The target is an EDD domain protein of the DegV family, from Bacillota. The binding site spans a partly hydrophobic helical surface and a neighbouring patch of loops and strands. The starting design was an 87-residue minibinder.

Target sequence: MEGIKIFSDSTCDLPIEEVNRMNIGIIPLTINFGEEVYKEGIDITTKEILEIVKKTGELPKTASPSPAEFYAAFEPYVEKGDTIIYIGLSSKLSSTVANAMIAKNMFDNNENIHIIDSLNLCGAIGGLVRNTYNLLEEGRSVEDTIAEIEKVLHHYKLFFTMDKLDYLYKGGRCSGMQFILGSTFGVKPIIEMTTEGLDVWKKTRGKKKAIEMMLEEAERDKDRIYNDEIHVAAITGSEKELEGIKEQLTKRTGITKFHEYSVGCTIASHCGDGTVGFGYFLKEN

Starting binder: MSKVRLLVIEVDENGKVTGKKRSESPDTITLDEATIRELMQLVQDRDEFTFRKLLKDSDGEELEFDVVAKRKSGGYKFIFSPSDDDI

This is the structural model for those sequences.
Amino acid sequence: MEGIKIFSDSTCDLPIEEVNRMNIGIIPLTINFGEEVYKEGIDITTKEILEIVKKTGELPKTASPSPAEFYAAFEPYVEKGDTIIYIGLSSKLSSTVANAMIAKNMFDNNENIHIIDSLNLCGAIGGLVRNTYNLLEEGRSVEDTIAEIEKVLHHYKLFFTMDKLDYLYKGGRCSGMQFILGSTFGVKPIIEMTTEGLDVWKKTRGKKKAIEMMLEEAERDKDRIYNDEIHVAAITGSEKELEGIKEQLTKRTGITKFHEYSVGCTIASHCGDGTVGFGYFLKEN
Amino acid sequence: MSKVRLLVIEVDENGKVTGKKRSESPDTITLDEATIRELMQLVQDRDEFTFRKLLKDSDGEELEFDVVAKRKSGGYKFIFSPSDDDI
């Protein structure tokens, strides 16, 4: 795929080995603790973010890459005459895609700069990036590849839960959290990501029951899971819990092919300790 | 009136503006020679550096900008956009 550069932002959470193998450009989001600014995946780790919160009690804020940062990233490839495909964090969650579009529109002949709103996060973005790379490597045209990706992105289901609610509530990115914060002690939400954004899907008593309900949904969907692949993600420190989830997914669905993601700094700043989840693309219909 | 959304400034080694490109907005940042020299000092000998800077728009309003500075042959390139979002 000569003359084509694939970009994503740091919320795609792709393992570094895959980023390097596919030669993906990653544009980092930032994590802010007061006046201290850190670039995700460069200046700070998810573990360090969680340690700062534990030590200080201060929750971080996050910021999208600026239009200036997108422009600076795209410019060398535009000057070479390359085609750019950027797949980014949902416009329902951030201005990241809007900022990429501002940068695109600054270039005179920008028809070869393609900005794709994933309408999602984490493994959904990572999966779209991987699929884009694979289609182009098979010799598909840029036009056909983008058409396929824009169709597929509408058919992703993602569920997750976490240990603490304060991160997601204070971040303000999830509908329905206000109905949870005042409820009975021990209530755990299950968060759903759709093309409309993050919302509380269900609530239950305790994290184990939340995970059980997520597993039940995957079991109901098992014959509809695209390519028999499941995307799984956990925050640093939840690796044992994720392995148990994978075992249960295999038992209930028969699926053994997993794409594993480590929740990055930006998503961890909004979801916090104990975040675990999974998602999958669905077959059409 | 639309505000500046993206501004690209090229300067030579002496801080003289040699190129300017902006979004279609009529408003722009006020950049005097002292401000340009301050920006160049922040870059030092780095190839690329990102920082935030308070700058005045044409209306005199102080706005925070995200700035990407790149060293280039014969000078610098500065790319500005307003800081406007937390995720």

All structures and binding effects here were computed, not measured. Each candidate was built on the baseline, the best design up to that point. Mutated residues belong to the binder, and the residues they contact belong to the target.

## Candidate 1: Arg5Lys

Arg5, in a loop, rested against Ile102. With Arg5Lys installed, the design was predicted to be a better binder and became the baseline. Lysine kept both the charge and the Ile102 contact, so the interface offered no clear explanation.

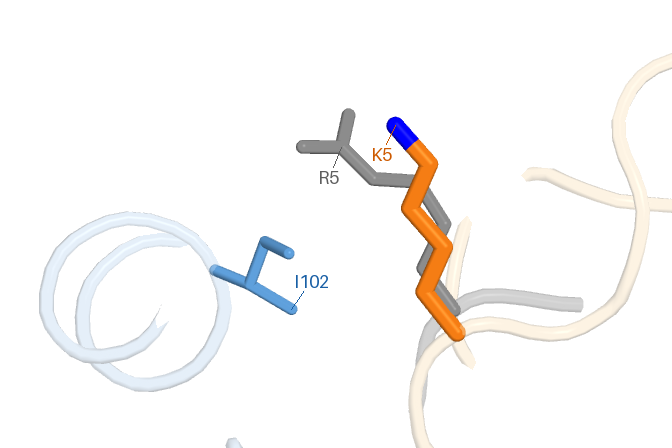
Arg5Lys beside Ile102, with the old side chain in gray, the new one in orange and target residues in blue. Dashes in these pictures mark polar contacts in a single prediction; the text goes by what most predictions agree on, which may be fewer bonds.

## Candidate 2: Ser23Tyr and Glu48Leu

Loop residue Ser23 grazed Met106, and strand residue Glu48 grazed Ala72. The pair produced looser predicted binding and was dropped. Tyr23 reached Ile102, Asn105 and Met106, hydrogen bonding to Asn105, while Leu48 found no stable partner. Losses elsewhere may have outweighed the gains: binder Lys70 left Ala72, and binder Ile87 lost its backbone bond to Thr62.

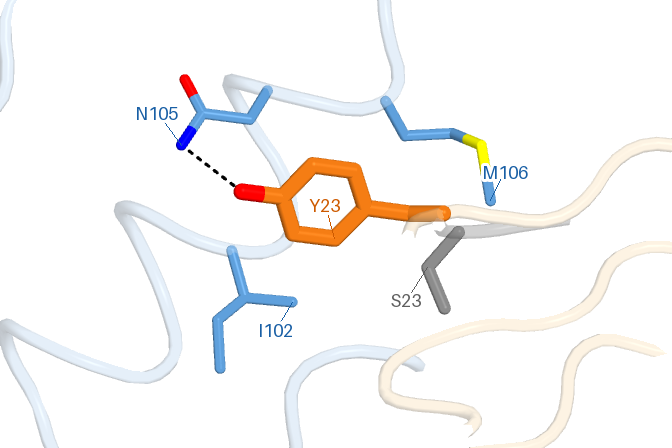
Ser23Tyr with target Ile102, Asn105 and Met106.

## Candidate 3: Leu6Phe and Phe80His

Leu6, in a loop, nestled among Pro67, Ala68, Tyr71, Ile102 and Met106, while strand residue Phe80 brushed Ala68. These mutations strongly disfavored modelled binding and were discarded. Phe6 lost Ala68 and Ile102, His80 stayed peripheral, and binder Lys5 and Lys70 lost contacts too. A rigid ring may fit this hydrophobic patch poorly, though His80 could also have contributed.

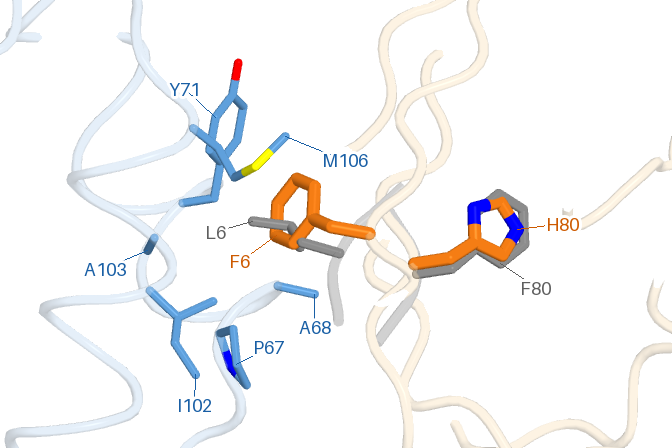
Leu6Phe and Phe80His with target Pro67, Ala68, Tyr71, Ile102 and Met106.

## Candidate 4: Thr50Gln

Thr50 lay on a strand against Lys39. The Thr50Gln variant was predicted to associate less readily, so the baseline stood. Glutamine hydrogen bonded to Lys39 and touched Glu69, but binder Ile87 lost its backbone bond to Thr62. The longer side chain may have shifted how the binder sat.

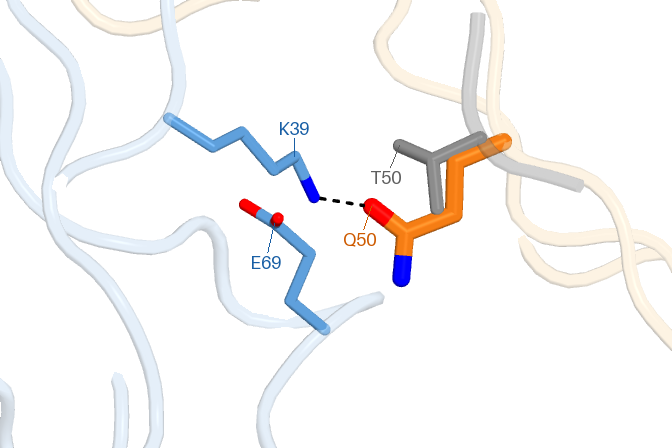
Thr50Gln with target Lys39 and Glu69.

## Candidate 5: Ile87Phe

Ile87, the binder's last residue, sat among Leu29, Thr62, Ala63, Leu89 and Ser94, its backbone hydrogen bonding to Thr62, Ser64 and Ser95. The computed outcome was a decline, and isoleucine stayed. Phenylalanine reached farther, to Leu93, Thr266 and His270, but traded those backbone bonds for one to Arg173. The ring probably pulled the chain end out of position.

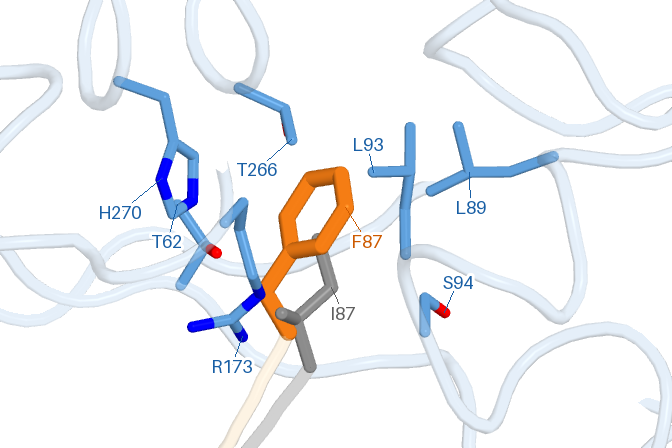
Ile87Phe with target Thr62, Leu89, Leu93, Ser94, Arg173, Thr266 and His270.

## Candidate 6: Lys77Glu and Ile87Leu

Strand residue Lys77 formed salt bridges with Glu75 and Glu79, and Ile87 occupied its pocket. With both replaced, the design was a better predicted binder and became the baseline. Leu87 preserved the backbone bonds, giving up Leu29 but reaching Arg173 and His270. Glu77 faced a like charge in Glu75, although binder Lys72 took over the salt bridges, and binder Lys21 lost Met106 and Asp108. Leucine's fit is a plausible cause, but it was not tested alone.

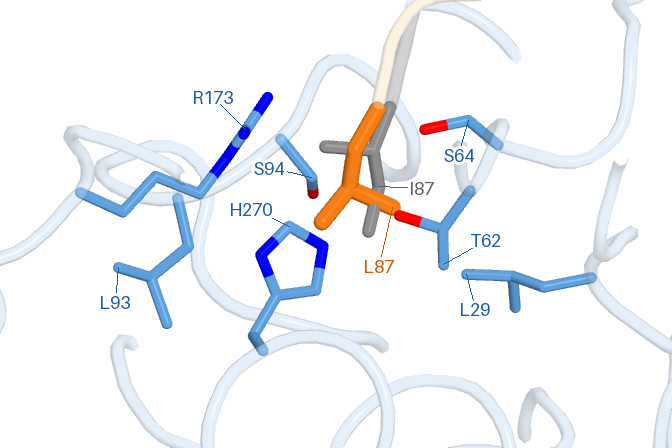
Ile87Leu with target Leu29, Thr62, Ser64, Ser94, Arg173 and His270.

## Candidate 7: Val8Arg and Lys70Trp

Both positions lie on strands. Val8 touched Tyr71, while Lys70 lay against Ala72, bonded to its backbone and paired with Glu75. The mutations gave much looser modelled binding and were set aside. Arg8 kept Tyr71 and paired with Glu75, but binder Lys72 lost that partner, and Trp70 merely leaned on Ala72. Losing lysine's polar contacts may have cost more than arginine supplied.

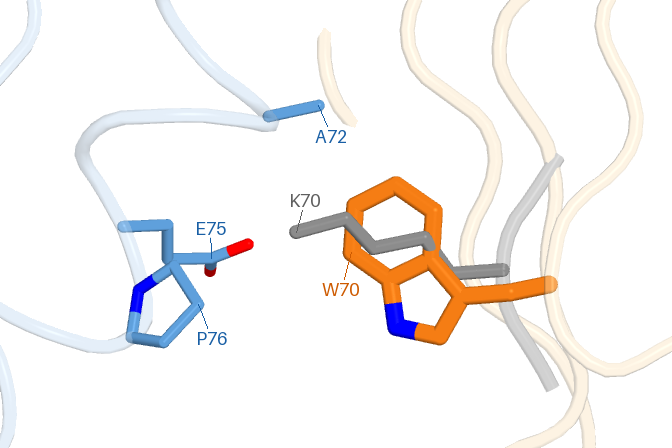
Lys70Trp with target Ala72, Glu75 and Pro76.

## Candidate 8: Leu6Arg and Leu87Met

Leu6 filled the hydrophobic patch around Pro67, Tyr71 and Met106, and Leu87 held the pocket by Thr62. The pair heavily disfavored predicted binding and was not kept. No reliable bound arrangement emerged, so contacts could not be assessed. Burying arginine's charge in an oily patch is a likely problem, though methionine's role remained unresolved.

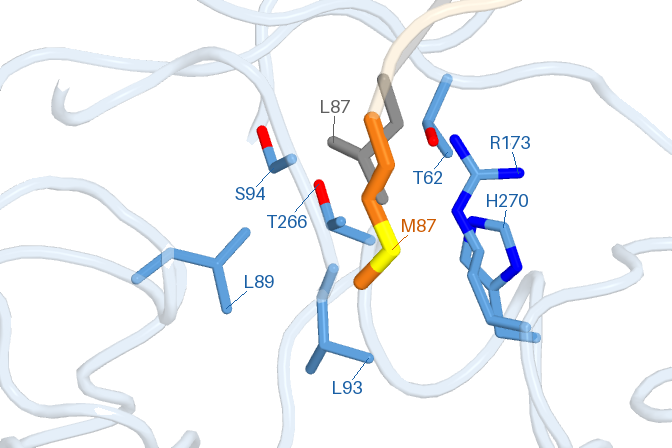
Leu87Met with target Thr62, Leu89, Ser94, Arg173 and His270.

## Candidate 9: Glu77Lys and Ile79Tyr

Glu77 sat near the like-charged Glu75, and Ile79, on the same strand, covered Ala68, Tyr71 and Ala72. This variant was expected to associate more readily and became the baseline. Lys77 restored its salt bridge to Glu75, while Tyr79 kept isoleucine's contacts and added a hydrogen bond to Glu75. Binder Lys70 lost that glutamate, but binder Lys21 regained Met106 and Asp108. Both mutations complement an acidic residue, so either may have helped.

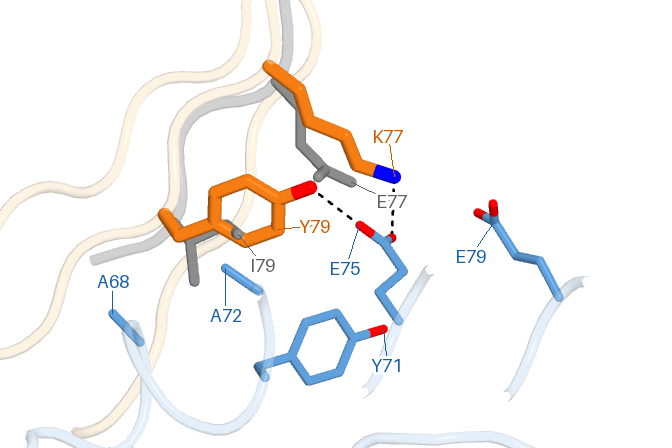
Ile79Tyr and Glu77Lys with target Ala68, Tyr71, Ala72, Glu75 and Glu79.

## Candidate 10: Tyr79His and Leu87Trp

Tyr79 spanned the helix from Ala68 to Glu75, and Leu87 made backbone bonds to Thr62 and Ser95. The predicted outcome was a steep decline, leaving the baseline unchanged. His79 still hydrogen bonded to Glu75 but packed less extensively. Trp87 bonded to Ser94 and His270 yet lost leucine's backbone pairing, suggesting again that a ring displaces the chain end.

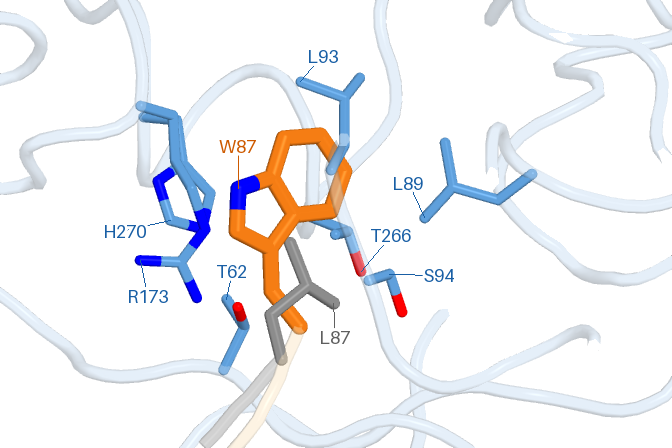
Leu87Trp with target Thr62, Leu93, Ser94, Arg173 and His270.

## Candidate 11: Lys21Val and Asp86Ser

Strand residue Lys21 lay against Met106, bonded to its backbone and paired with Asp108. Loop residue Asp86 skimmed Thr62, Ala63 and Ser64. With these mutations, the design was predicted to be a far poorer binder and was dropped. Val21 made no lasting contact, and Ser86 only brushed Ser95 and Arg173. Valine lacks lysine's reach and charge, but candidate 6 had tolerated losing those contacts, so Asp86Ser may also have mattered.

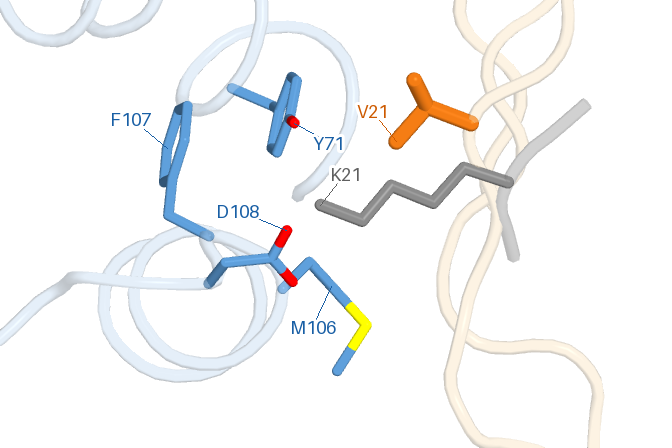
Lys21Val with target Tyr71, Met106, Phe107 and Asp108.

## Candidate 12: Leu87His

Leu87 was tucked among Thr62, Ala63, Leu89, Ser94, Arg173, Thr266 and His270. Leu87His produced looser computed binding, and leucine was retained. Histidine only grazed Ser95 and Arg173, losing both the packing and the backbone bonds. A polar ring appears to be a poor substitute for an aliphatic side chain here.

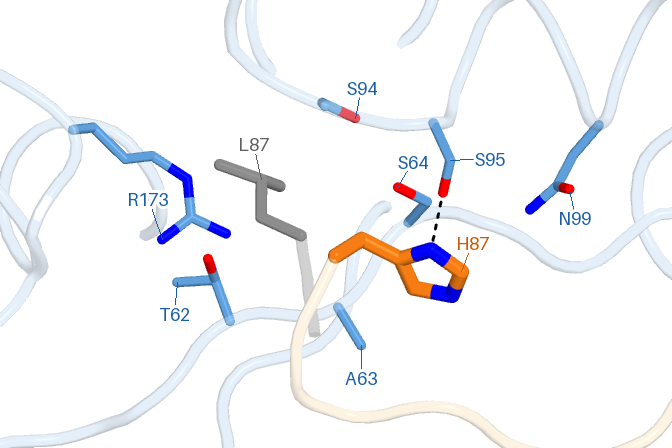
Leu87His with target Thr62, Ala63, Ser94, Ser95 and Arg173.

## Candidate 13: Arg22Lys and Ser81Asn

On the binder's strands, Arg22 brushed Met106 and Ser81 hydrogen bonded to the Ala68 backbone. The pair strongly disfavored modelled binding and was discarded. Lys22 remained peripheral, while Asn81 kept the bond, added one to Ser66 and touched Pro67. However, binder Leu87 lost Leu89 and its Thr62 backbone bond, so the larger asparagine may have unsettled the nearby tail.

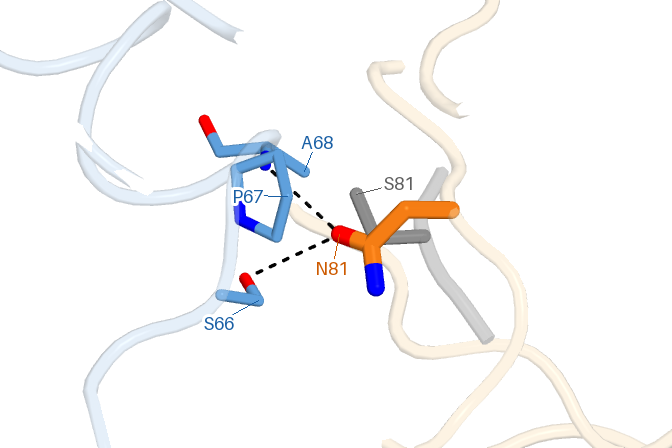
Ser81Asn with target Ser66, Pro67 and Ala68.

## Candidate 14: Leu6Phe and Asp84Asn

Leu6 contacted Pro67, Ala68, Tyr71 and Met106, while loop residue Asp84 only skimmed Ala63. The variant was predicted to associate less readily and was not kept. Asn84 stayed marginal. As in candidate 3, Phe6 lost Ala68 and binder Lys5 lost Ile102. The repeat suggests that leucine's shape fits better, although Leu6Phe was never tried alone.

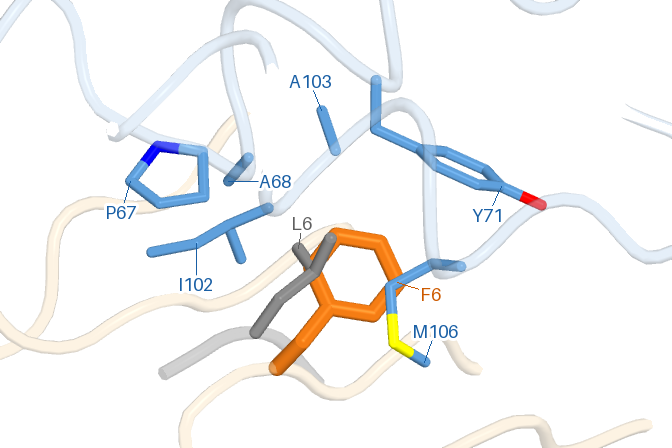
Leu6Phe with target Pro67, Ala68, Tyr71, Ile102 and Met106.

## Candidate 15: Arg22Ser and Phe80Met

Arg22 and Phe80 made only glancing contact with Met106 and Ala68, respectively. The computed outcome was an improvement, and both mutations entered the baseline. Ser22 and Met80 were just as peripheral, and binder Asp66 lost contact with Ser66. The contacts did not explain the gain.

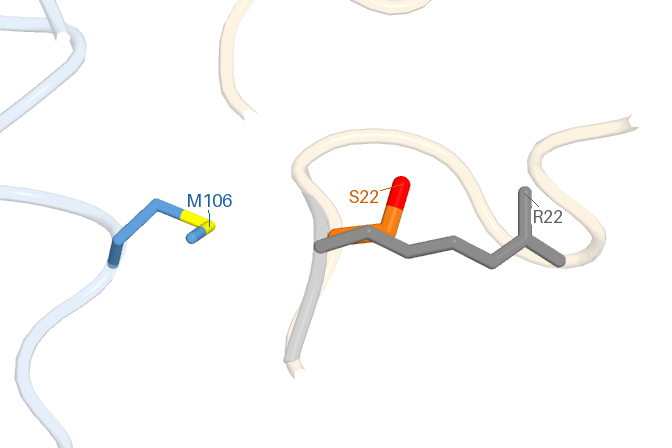
Arg22Ser beside target Met106.

## Candidate 16: Lys70Tyr and Lys77Leu

Lys70 lay against Ala72 and bonded to its backbone, while Lys77 paired with Glu75. With both replaced, the design was a much poorer predicted binder and was set aside. Tyr70 kept only the packing, Leu77 found no steady partner, and binder Lys21 lost its salt bridge to Asp108. Removing positive charges beside this acidic helix probably hurt.

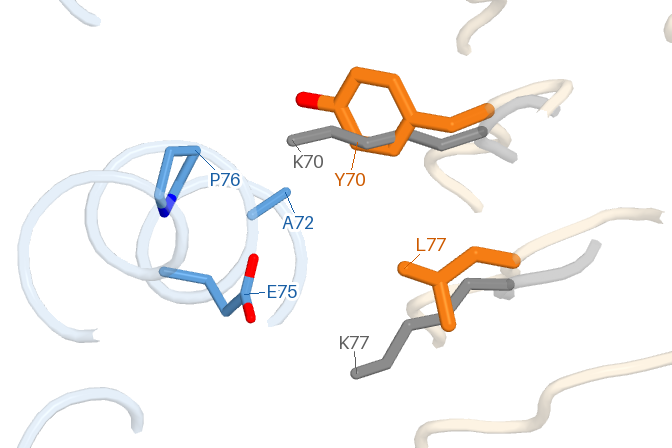
Lys70Tyr and Lys77Leu with target Ala72, Glu75 and Pro76.

## Candidate 17: Lys5Met and Leu87Tyr

Lys5 touched Ile102, and Leu87 sat in its pocket, backbone bonded to Thr62 and Ser95. The mutations gave looser predicted binding and were dropped. Met5 kept Ile102, but Tyr87 made just a backbone bond to Arg173. That echoed the other rings at this position, making tyrosine the likelier cause.

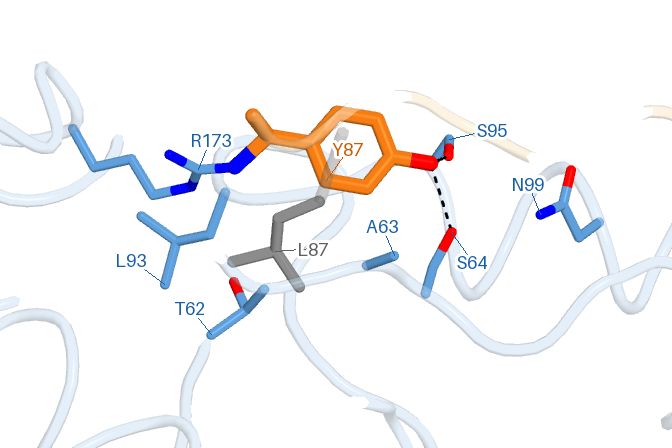
Leu87Tyr with target Thr62, Ala63, Ser64, Ser95 and Arg173.

## What this target wants

Candidate 15 was the best design overall, predicted to bind far better than the start, with a confidently modelled interface. It carried Arg5Lys, Arg22Ser, Ile79Tyr, Phe80Met and Ile87Leu, with position 77 back at lysine.

Final binder: MSKVKLLVIEVDENGKVTGKKSSESPDTITLDEATIRELMQLVQDRDEFTFRKLLKDSDGEELEFDVVAKRKSGGYKFYMSPSDDDL

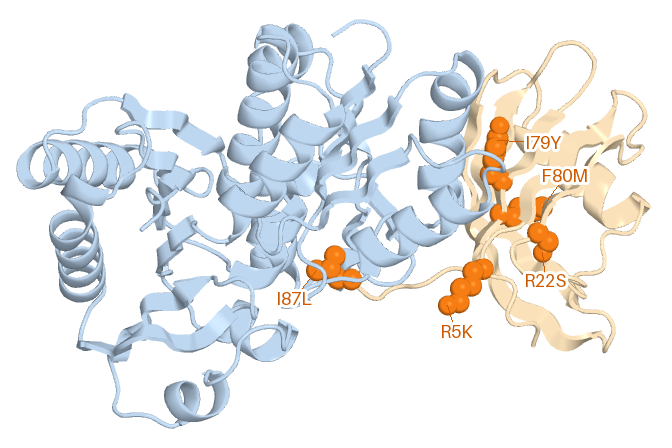
The final complex, with the target in pale blue, the binder in pale orange and side chains that differ from the start as orange spheres.

The predictions favor branched aliphatic side chains at both ends of the interface: binder Leu6 against Pro67, Ala68, Tyr71 and Met106, and binder Leu87 in the pocket, its backbone paired with Thr62 and Ser95. Between them, they favor Tyr79 lying across the helix and bonding to Glu75, with a small Ser81 at the Ala68 backbone. Around the edge, they favor lysines: binder Lys21 by Asp108, Lys70 by Ala72, Lys77 by Glu75 and Lys5 by Ile102.

They argue against rings at binder positions 6, 70 and 87, a charge at 6, and longer side chains at 50 and 81, although much of that evidence came from paired mutations. Extra contacts seldom helped in these models when the tail's backbone bonds were lost.